Side-chain changes in an antibody Fv against a DUF1722 domain-containing protein

The surface this antibody covers on its target, a DUF1722 domain-containing protein, is made of several helices and adjoining loops. Leucine, isoleucine, proline and aromatic side chains form a nonpolar patch, with charged residues around it.

Target: MIRTNRLEMARNVYAIINRYHEPGNHRRSLRKVWQHYVYPIYPMSLRTMMELLRIAREHQSPGEIPPGLYPLFEEWDKKRTPYTI

Starting Fv: VH: EVHLQQSGPELVKPGASVKMSCKTSGYTSTFYVIHWMKQSHGKSLEWIGGIFPSLRVATYNQKFKVRATLTVGRSSSTAYMDLRSLTSEDSAVYYCVREDFGGDYYTFVWGAGTTVTVSS VL: DIVLTQSPGSLTVSLGQRATISCRASESVNGTRYSYLHWYQQKPGQSPKLLIYRASNLAFGIPARFNGSGSGTDFALTINPVEADDVATYFCQQTYSSPYTFGGGTKLEIK

Computed backbone of the complex, before any changes:
């Protein structure tokens, strides 16, 4: 049933947003998290990402970043990616 | 459907370095991590480190951090491990392992391993 | 580091019987939704093969006679019924915390 590359991408993007987006924190706004974490992995417009989030929220099995991988994202944070505008 | 092809066996002297490779083919996702594992004969497995190829960032087990370096090639489809200052205790099979995460097909795919023999 | 302690170290059972292997973690391996404890089968000369991921999920192509259970710190792999092809060493692995760690293994034999 769920075999499409698009659903997998939607779950992965949802996992990133769910982990790092903090409403009310300007460093972790939805746009900032998209620019810093999502775009380097999945180059897409913000509008496309919002559609993927809608798709992922409609599923019963949302994505999660395994905690054992958090150190890799912390190493990414240290690099201060040039995509942060 | 994912296949990991590891480089061939290495026979080296104490003090040398080896650089082994792991090429991913098949599945086209960019949302995965390549890990490296060590298995000495008759023993359990040790995690050396992991690299996120799309972001080109790596983390390491503190035990190996001084002597191991994880990199990826320009295409990001080939991962490398450089292991330096080898001793007889480094004689082992070294596996690359692909962790795919994101829900439905959370999985670990293992390469066949690269045997490293350090002889005096 | 999270230490995984497997028991027993070796296990001998008759064909058609149930085999149960235990894995205890020194700290909880529970994330928000899942336990990050996995089970592998390894035969001599081969790389490990994933059987069970996240405590209880059957990996692709693995027969339903393999079953994983537990959460937090206490986990079990059950093989029922045991078949001749199941002669192997079984490892648990946690991926909750860096560094990833493995149990010491359990060798399954058939009498």
């Amino acid at each position: 049933m769920i075999r499409t590359n698009r659903l997998e991408m939607a779950r992965n993007v949802y996992a990133i947003i769910n982990r790092y987006h903090e409403p009310g924190n300007h460093r972790r706004s939805l746009r900032k998290v998209w620019q810093h974490y999502v775009y380097p992995i999945y180059p897409m417009s913000l509008r496309t990402m919002m559609e993927l989030l809608r798709i992922a929220r409609e599923h019963q099995s949302p994505g999660e970043i395994p905690p054992g991988l958090y150190p890799l994202f912390e190493e990414w944070d240290k690099k201060r990616t040039p995509y942060t505008i | 459907e994912v296949h990991l092809q590891q480089s061939g066996p290495e026979l080296v002297k104490p003090g040398a370095s080896v650089k082994m490779s792991c090429k991913t083919s098949g599945y086209t996702s960019t949302f995965y991590v390549i890990h490296w594992m060590k298995q000495s004969h008759g023993k359990s497995l040790e995690w050396i480190g992991g690299i996120f190829p799309s972001l080109r960032v790596a983390t390491y087990n503190q035990k190996f951090k001084v002597r191991a370096t994880l990199t990826v090639g320009r295409s990001s489809s080939t991962a490398y491990m450089d292991l330096r200052s080898l001793t007889s205790e480094d004689s082992a099979v070294y596996y690359c392992v692909r962790e795919d995460f994101g829900g439905d097909y959370y999985t670990f795919v293992w390469g066949a391993g690269t045997t490293v023999t350090v002889s005096s | 580091d999270i230490v995984l302690t497997q028991s027993p170290g070796s296990l001998t059972v008759s064909l058609g019987q149930r085999a149960t292997i235990s894995c205890r973690a020194s700290e909880s391996v529970n994330g928000t939704r899942y336990s990050y404890l996995h089970w592998y089968q390894q035969k001599p000369g081969q790389s490990p093969k994933l059987l069970i991921y996240r405590a209880s999920n059957l990996a692709f192509g693995i027969p339903a006679r393999f079953n994983g259970s537990g959460s937090g710190t206490d986990f079990a792999l059950t093989i029922n019924p045991v078949e001749a092809d199941d002669v192997a060493t079984y490892f648990c692995q946690q991926t909750y915390s860096s560094p990833y760690t493995f149990g010491g293994g359990t060798k399954l034999e058939i009498k």

Residues are numbered sequentially along each chain, and antibody positions are marked VH or VL. All structures and effects described here are computed, not measured. Each mutant is built on the working design, the best so far, and compared with it.

The first mutant is VH V57Q/T59W/D104V. VH V57 lies against target L72, E75, W76 and K79, VH T59 against P71 and L72, and VH D104 forms a salt bridge with R11. This mutant is expected to be a weaker binder. It adopts a different pose, in which the glutamine packs only on E75, the tryptophan only on P71, and the salt bridge is gone. Lost nonpolar packing around L72 may contribute.

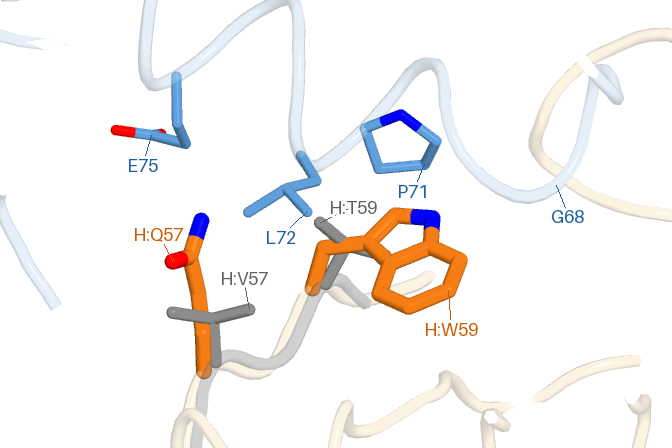
VH V57Q/T59W near target P71, L72 and E75, with old side chains gray, new ones orange and target residues blue. In every panel, a dashed line is a polar contact in that particular model; the text goes by what most predictions agree on, which may be fewer bonds.

VH F31N comes next, together with VL S98L. The phenylalanine, in CDR-H1, contacts target N12, I16, I41 and Y42, while the serine only grazes G68 and P71. Weaker binding is predicted. The asparagine hydrogen-bonds to the I41 backbone and keeps Y42 but loses N12 and I16, and the leucine packs on G68 and P71. A small amide probably cannot fill the space of the ring.

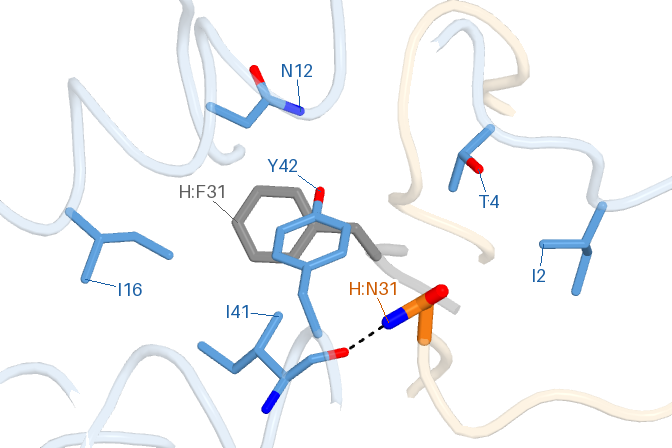
VH F31N with target N12, I16, I41 and Y42.

VH G50E adds an acidic side chain to CDR-H2, where the glycine has only marginal contact with target L72. The result is expected to be a weaker binder. The glutamate scarcely reaches G68 and P71, the pose shifts, and VH Y27 leaves target E8. There may be little room for a charged group here.

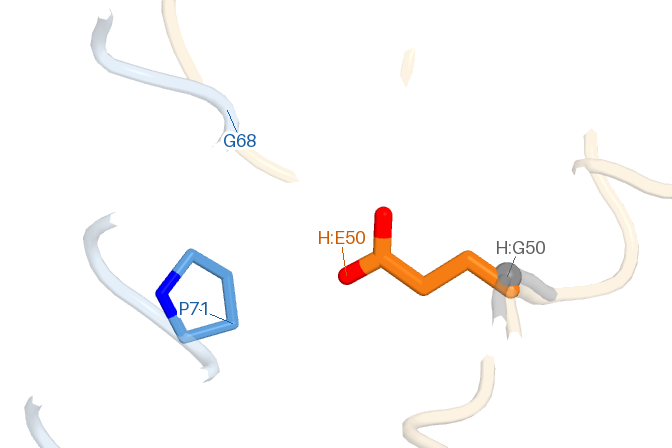
VH G50E beside target G68 and P71.

In VH S29A/L55E, the serine being replaced brushes target E8 and Y42, and the leucine packs on I41 and W76. The prediction is for weaker binding. The alanine makes no steady contact, while the glutamate gains a hydrogen bond to W76 and a salt bridge with R80. However, it gives up I41, and the shifted pose again parts VH Y27 from E8. The polar gains apparently do not cover these losses.

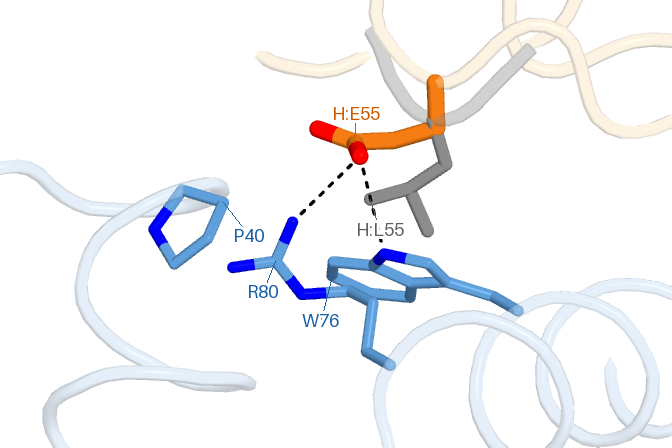
VH L55E with target P40, W76 and R80.

Another mutant combines VH A58S/D104V with VL Y96G. VH A58 lies just within reach of target L72 and E75, VH D104 pairs with R11, and VL Y96 packs on P67 and makes a backbone hydrogen bond with G68. It is expected to be a comparable binder, and the working design stays. The salt bridge and the VL 96 interactions fade, but CDR-L1 gains hydrogen bonds to target P62 and E64, perhaps in compensation.

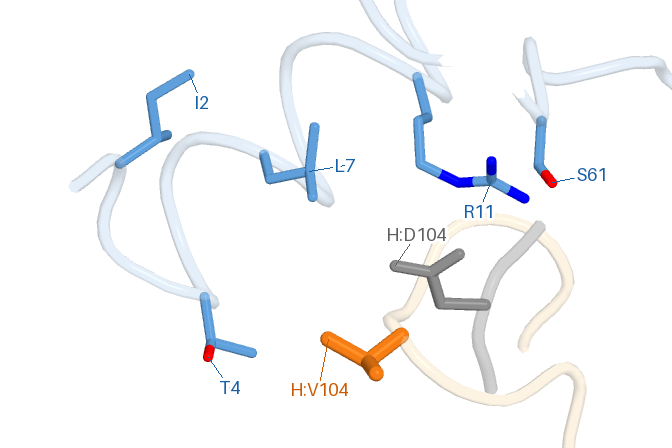
VH D104V near target L7, R11 and S61.

VL S97R alters a CDR-L3 serine that has only faint contact with target G68. This mutant is expected to be a stronger binder and becomes the working design. The arginine touches G68 just as lightly, so the contacts do not explain the gain.

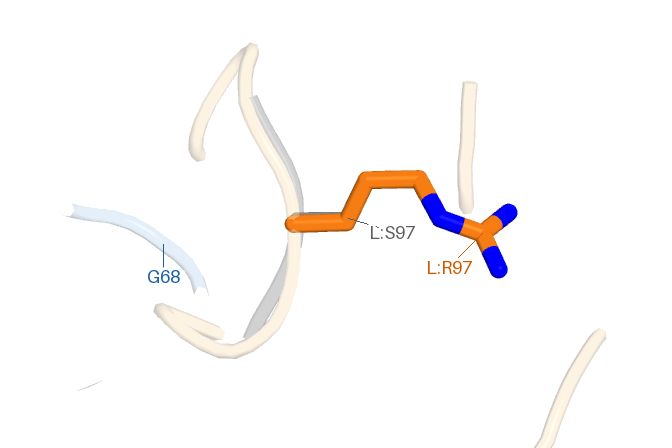
VL S97R beside target G68.

VH S29H/A58K/T59S changes two peripheral residues, near target E8 and L72 respectively, and the threonine that rests on P71 and L72. Binding is predicted to weaken. The histidine packs on N5 and hydrogen-bonds to E8, and the lysine stays peripheral. The serine loses P71, however, and VH F52 comes away from I41 and L72. Looser nonpolar packing is a plausible cause.

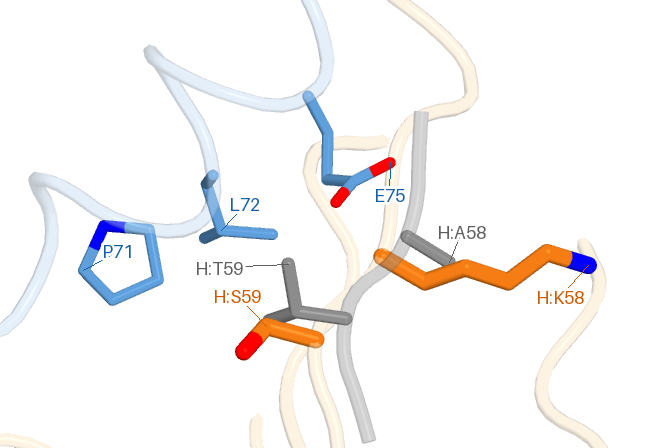
VH T59S/A58K with target P71, L72 and E75.

In the working design, VH Y27 hydrogen-bonds to target N5 and E8, VH L55 packs on I41 and W76, and the VH G102 backbone bonds to R11. Changing all three, as VH Y27H/L55V/G102H, is expected to give a weaker binder. Neither histidine makes firm contact, the shorter valine keeps only W76, and the shifted pose draws VH F31 off N12, I16 and Y42. The loss cannot be assigned to one change.

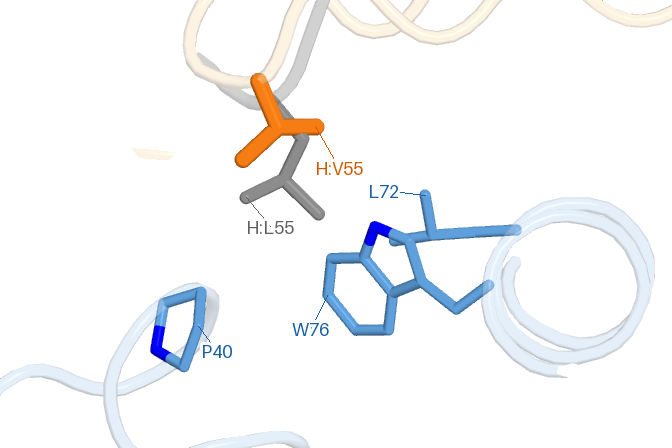
VH L55V with target P40, L72 and W76.

VL T32K places a positive charge in CDR-L1, where the threonine skims target E64. The model predicts a weaker binder. The lysine only brushes N18 and E64 and forms no salt bridge, while the one between VH D104 and target R11 disappears. Placing opposite charges near each other does not ensure that they pair.

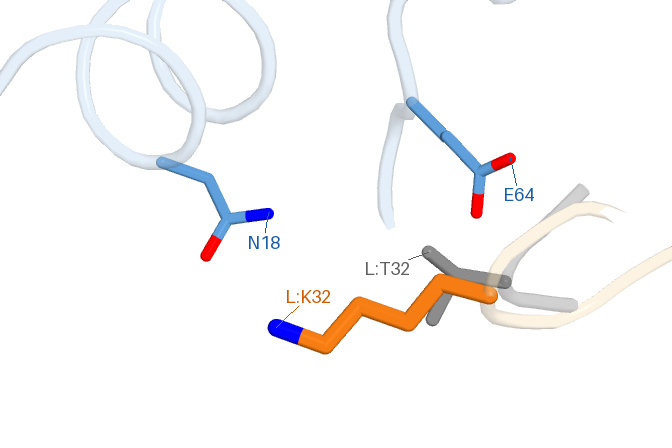
VL T32K near target N18 and E64.

VH F52L/E99Q acts on the nonpolar patch, where the phenylalanine contacts target I41, L72 and F73 and the glutamate lies against L69. A stronger binder is expected, and both changes are carried forward. The leucine keeps L72 and F73, VH L55 now reaches F73, and VL Y100 gains a hydrogen bond to the G68 backbone. The glutamine still packs on L69, where a neutral amide may be cheaper to bury than a carboxylate. Neither change is tested alone.

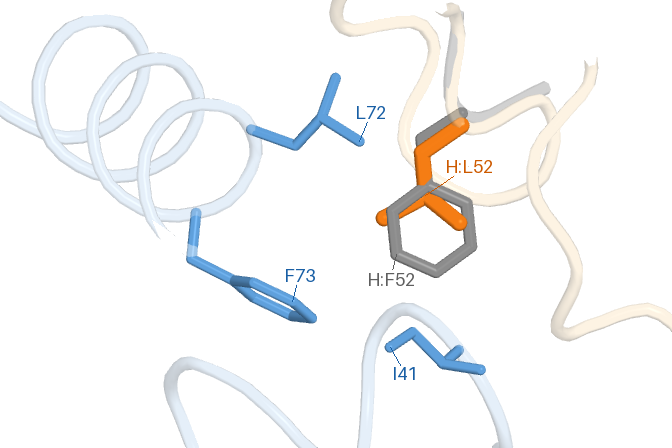
VH F52L with target I41, L72 and F73.

VL Y96N removes the ring that rests on target P67, at a position whose backbone bonds to G68. Predicted binding is weaker. The backbone bond survives, but the P67 packing is lost and VH L52 leaves L72. Glycine here was tolerated alongside other changes, so the ring's value may depend on context.

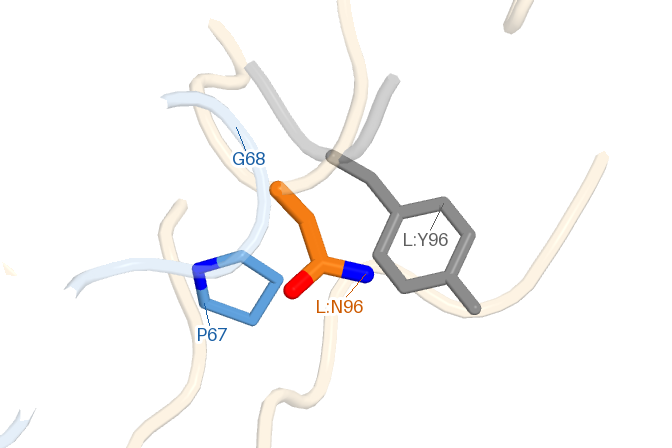
VL Y96N beside target P67 and G68.

VH L55T is next combined with VL Y34I/Y100M. VH L55 now contacts target P40, I41, F73 and W76, VL Y34 lies on E64, and VL Y100 packs and hydrogen-bonds at G68. The mutant is expected to be a much weaker binder. No reliable pose emerges, so its contacts are unknown. Shrinking the leucine and removing the tyrosine hydroxyl that bonds to G68 could both contribute.

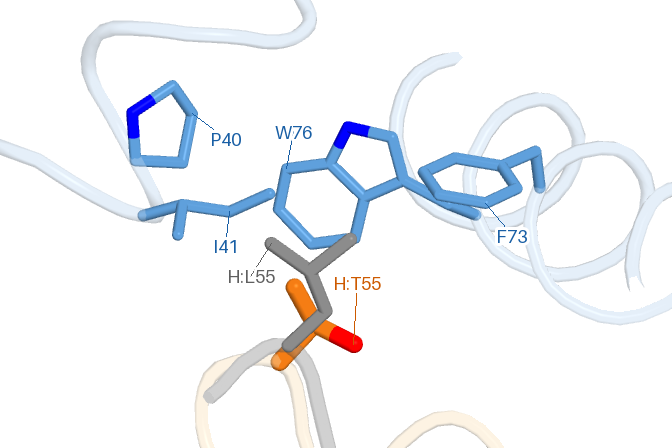
VH L55T, overlaid on the earlier pose, with target P40, I41, F73 and W76.

VH T30V/R56Q changes a threonine in light contact with target I41 and Y42 and an arginine that makes a backbone hydrogen bond with K79. A large drop in binding is predicted. Yet the valine packs on Y42 and the glutamine keeps the K79 bond, so the contacts offer no clear explanation.

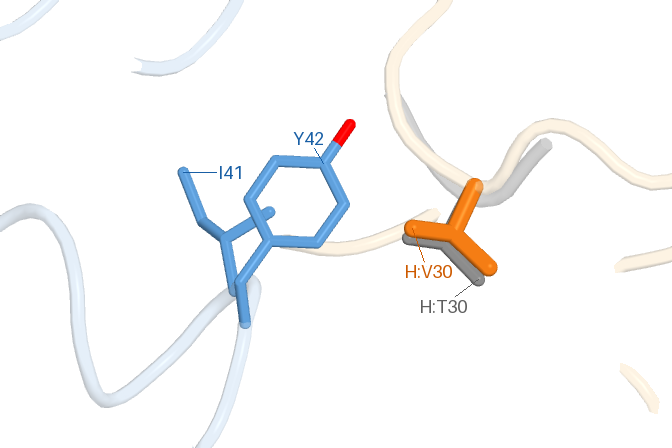
VH T30V with target I41 and Y42.

VH V57W/F101N with VL Y100V involves three loops. The valine sits against target L72, E75, W76 and K79, the phenylalanine covers P66 and L69, and the tyrosine bonds to G68. Far weaker binding is expected, and the model cannot place the antibody with confidence. Tryptophan may crowd the target helix, while the other two changes strip aromatic rings from the interface.

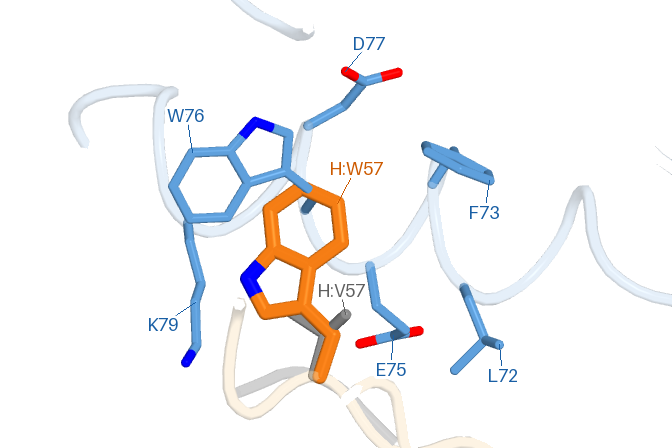
VH V57W, overlaid on the earlier pose, with target L72, E75, W76 and K79.

VL Y36R replaces a CDR-L1 tyrosine that hydrogen-bonds to target E64 and packs on P66 and P67. This single change is expected to make a much weaker binder. The arginine forms a salt bridge with E64 and keeps P66, but loses P67, and VL Y100 no longer bonds to G68. A flat ring seems to suit the two prolines better than a flexible, charged chain.

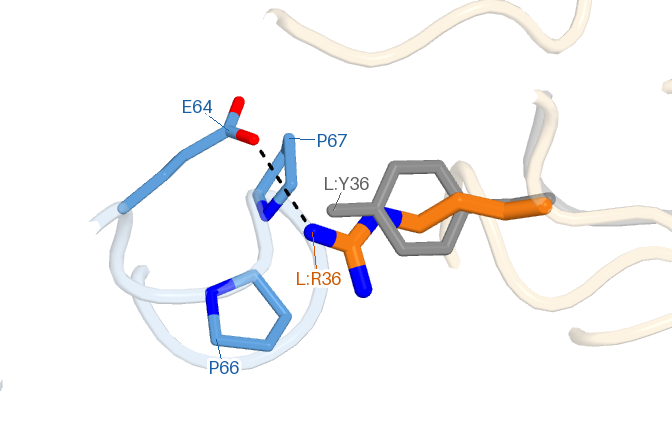
VL Y36R with target E64, P66 and P67.

VH G26N is paired with VL R33D. The glycine has no steady target contact, and the arginine lies against target E64. The pair is predicted to weaken binding sharply. The asparagine also stays clear of the target, though neighboring VH Y27 loses its hydrogen bond to E8. The aspartate makes a backbone hydrogen bond with E64 but brings two negative charges together, so repulsion is a likely factor.

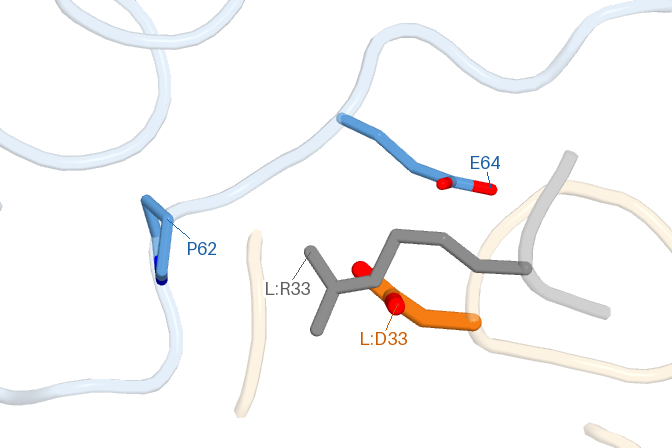
VL R33D near target P62 and E64.

VH Y106E with VL R97S/S98I changes three residues in slight contact with the target: the tyrosine at P66, the arginine at G68, and the serine at G68 and P71. This mutant is expected to be a stronger binder and becomes the working design. The glutamate and the restored serine remain peripheral, the isoleucine packs on P71, and VH F101 gains packing and a backbone hydrogen bond at N12. Covering P71 may help, although leucine also did so in the unsuccessful mutant containing VH F31N, and no change here is isolated.

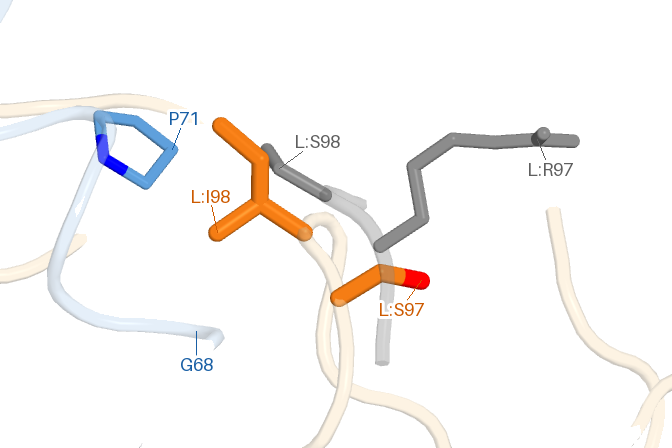
VL S98I/R97S beside target G68 and P71.

This design is the best overall. It differs from the start by VH F52L/E99Q/Y106E and VL S98I, has a confidently modelled interface, and is expected to be a much stronger binder.

Final Fv: VH: EVHLQQSGPELVKPGASVKMSCKTSGYTSTFYVIHWMKQSHGKSLEWIGGILPSLRVATYNQKFKVRATLTVGRSSSTAYMDLRSLTSEDSAVYYCVRQDFGGDYETFVWGAGTTVTVSS VL: DIVLTQSPGSLTVSLGQRATISCRASESVNGTRYSYLHWYQQKPGQSPKLLIYRASNLAFGIPARFNGSGSGTDFALTINPVEADDVATYFCQQTYSIPYTFGGGTKLEIK

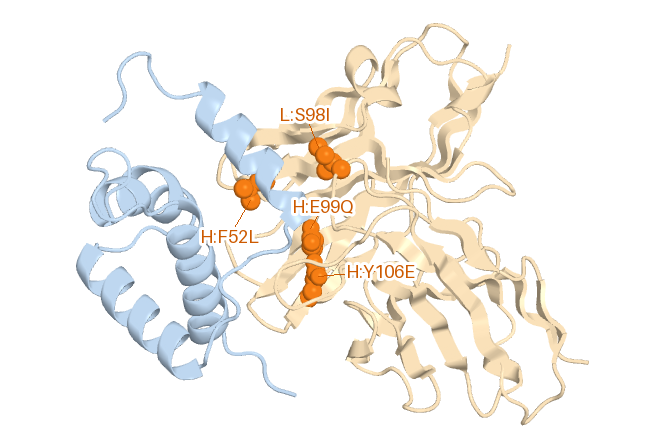
The final complex, with the target pale blue, the Fv pale orange and side chains that differ from the start as orange spheres.

For this target, the predictions favor nonpolar cover of I41, L69, P71, L72 and W76. That means an aromatic ring at VH 31, which spans N12, I16, I41 and Y42, another at VH 101 over P66 and L69, and medium-sized side chains at VH 52, 55, 57 and 59. Neutral glutamine at VH 99 and isoleucine at VL 98 fit this pattern, although their support comes from combined changes. Along target E64 to G68, the favored residues are tyrosines that pack and hydrogen-bond, most clearly VL Y36 and probably VL Y100.

The predictions argue against an acid at VH 50, a basic residue at VL 32 or 36 and, less directly, an acid at VL 33 or shorter or charged replacements for VH L55. Both mutants that trade close packing for a new salt bridge are expected to be weaker binders.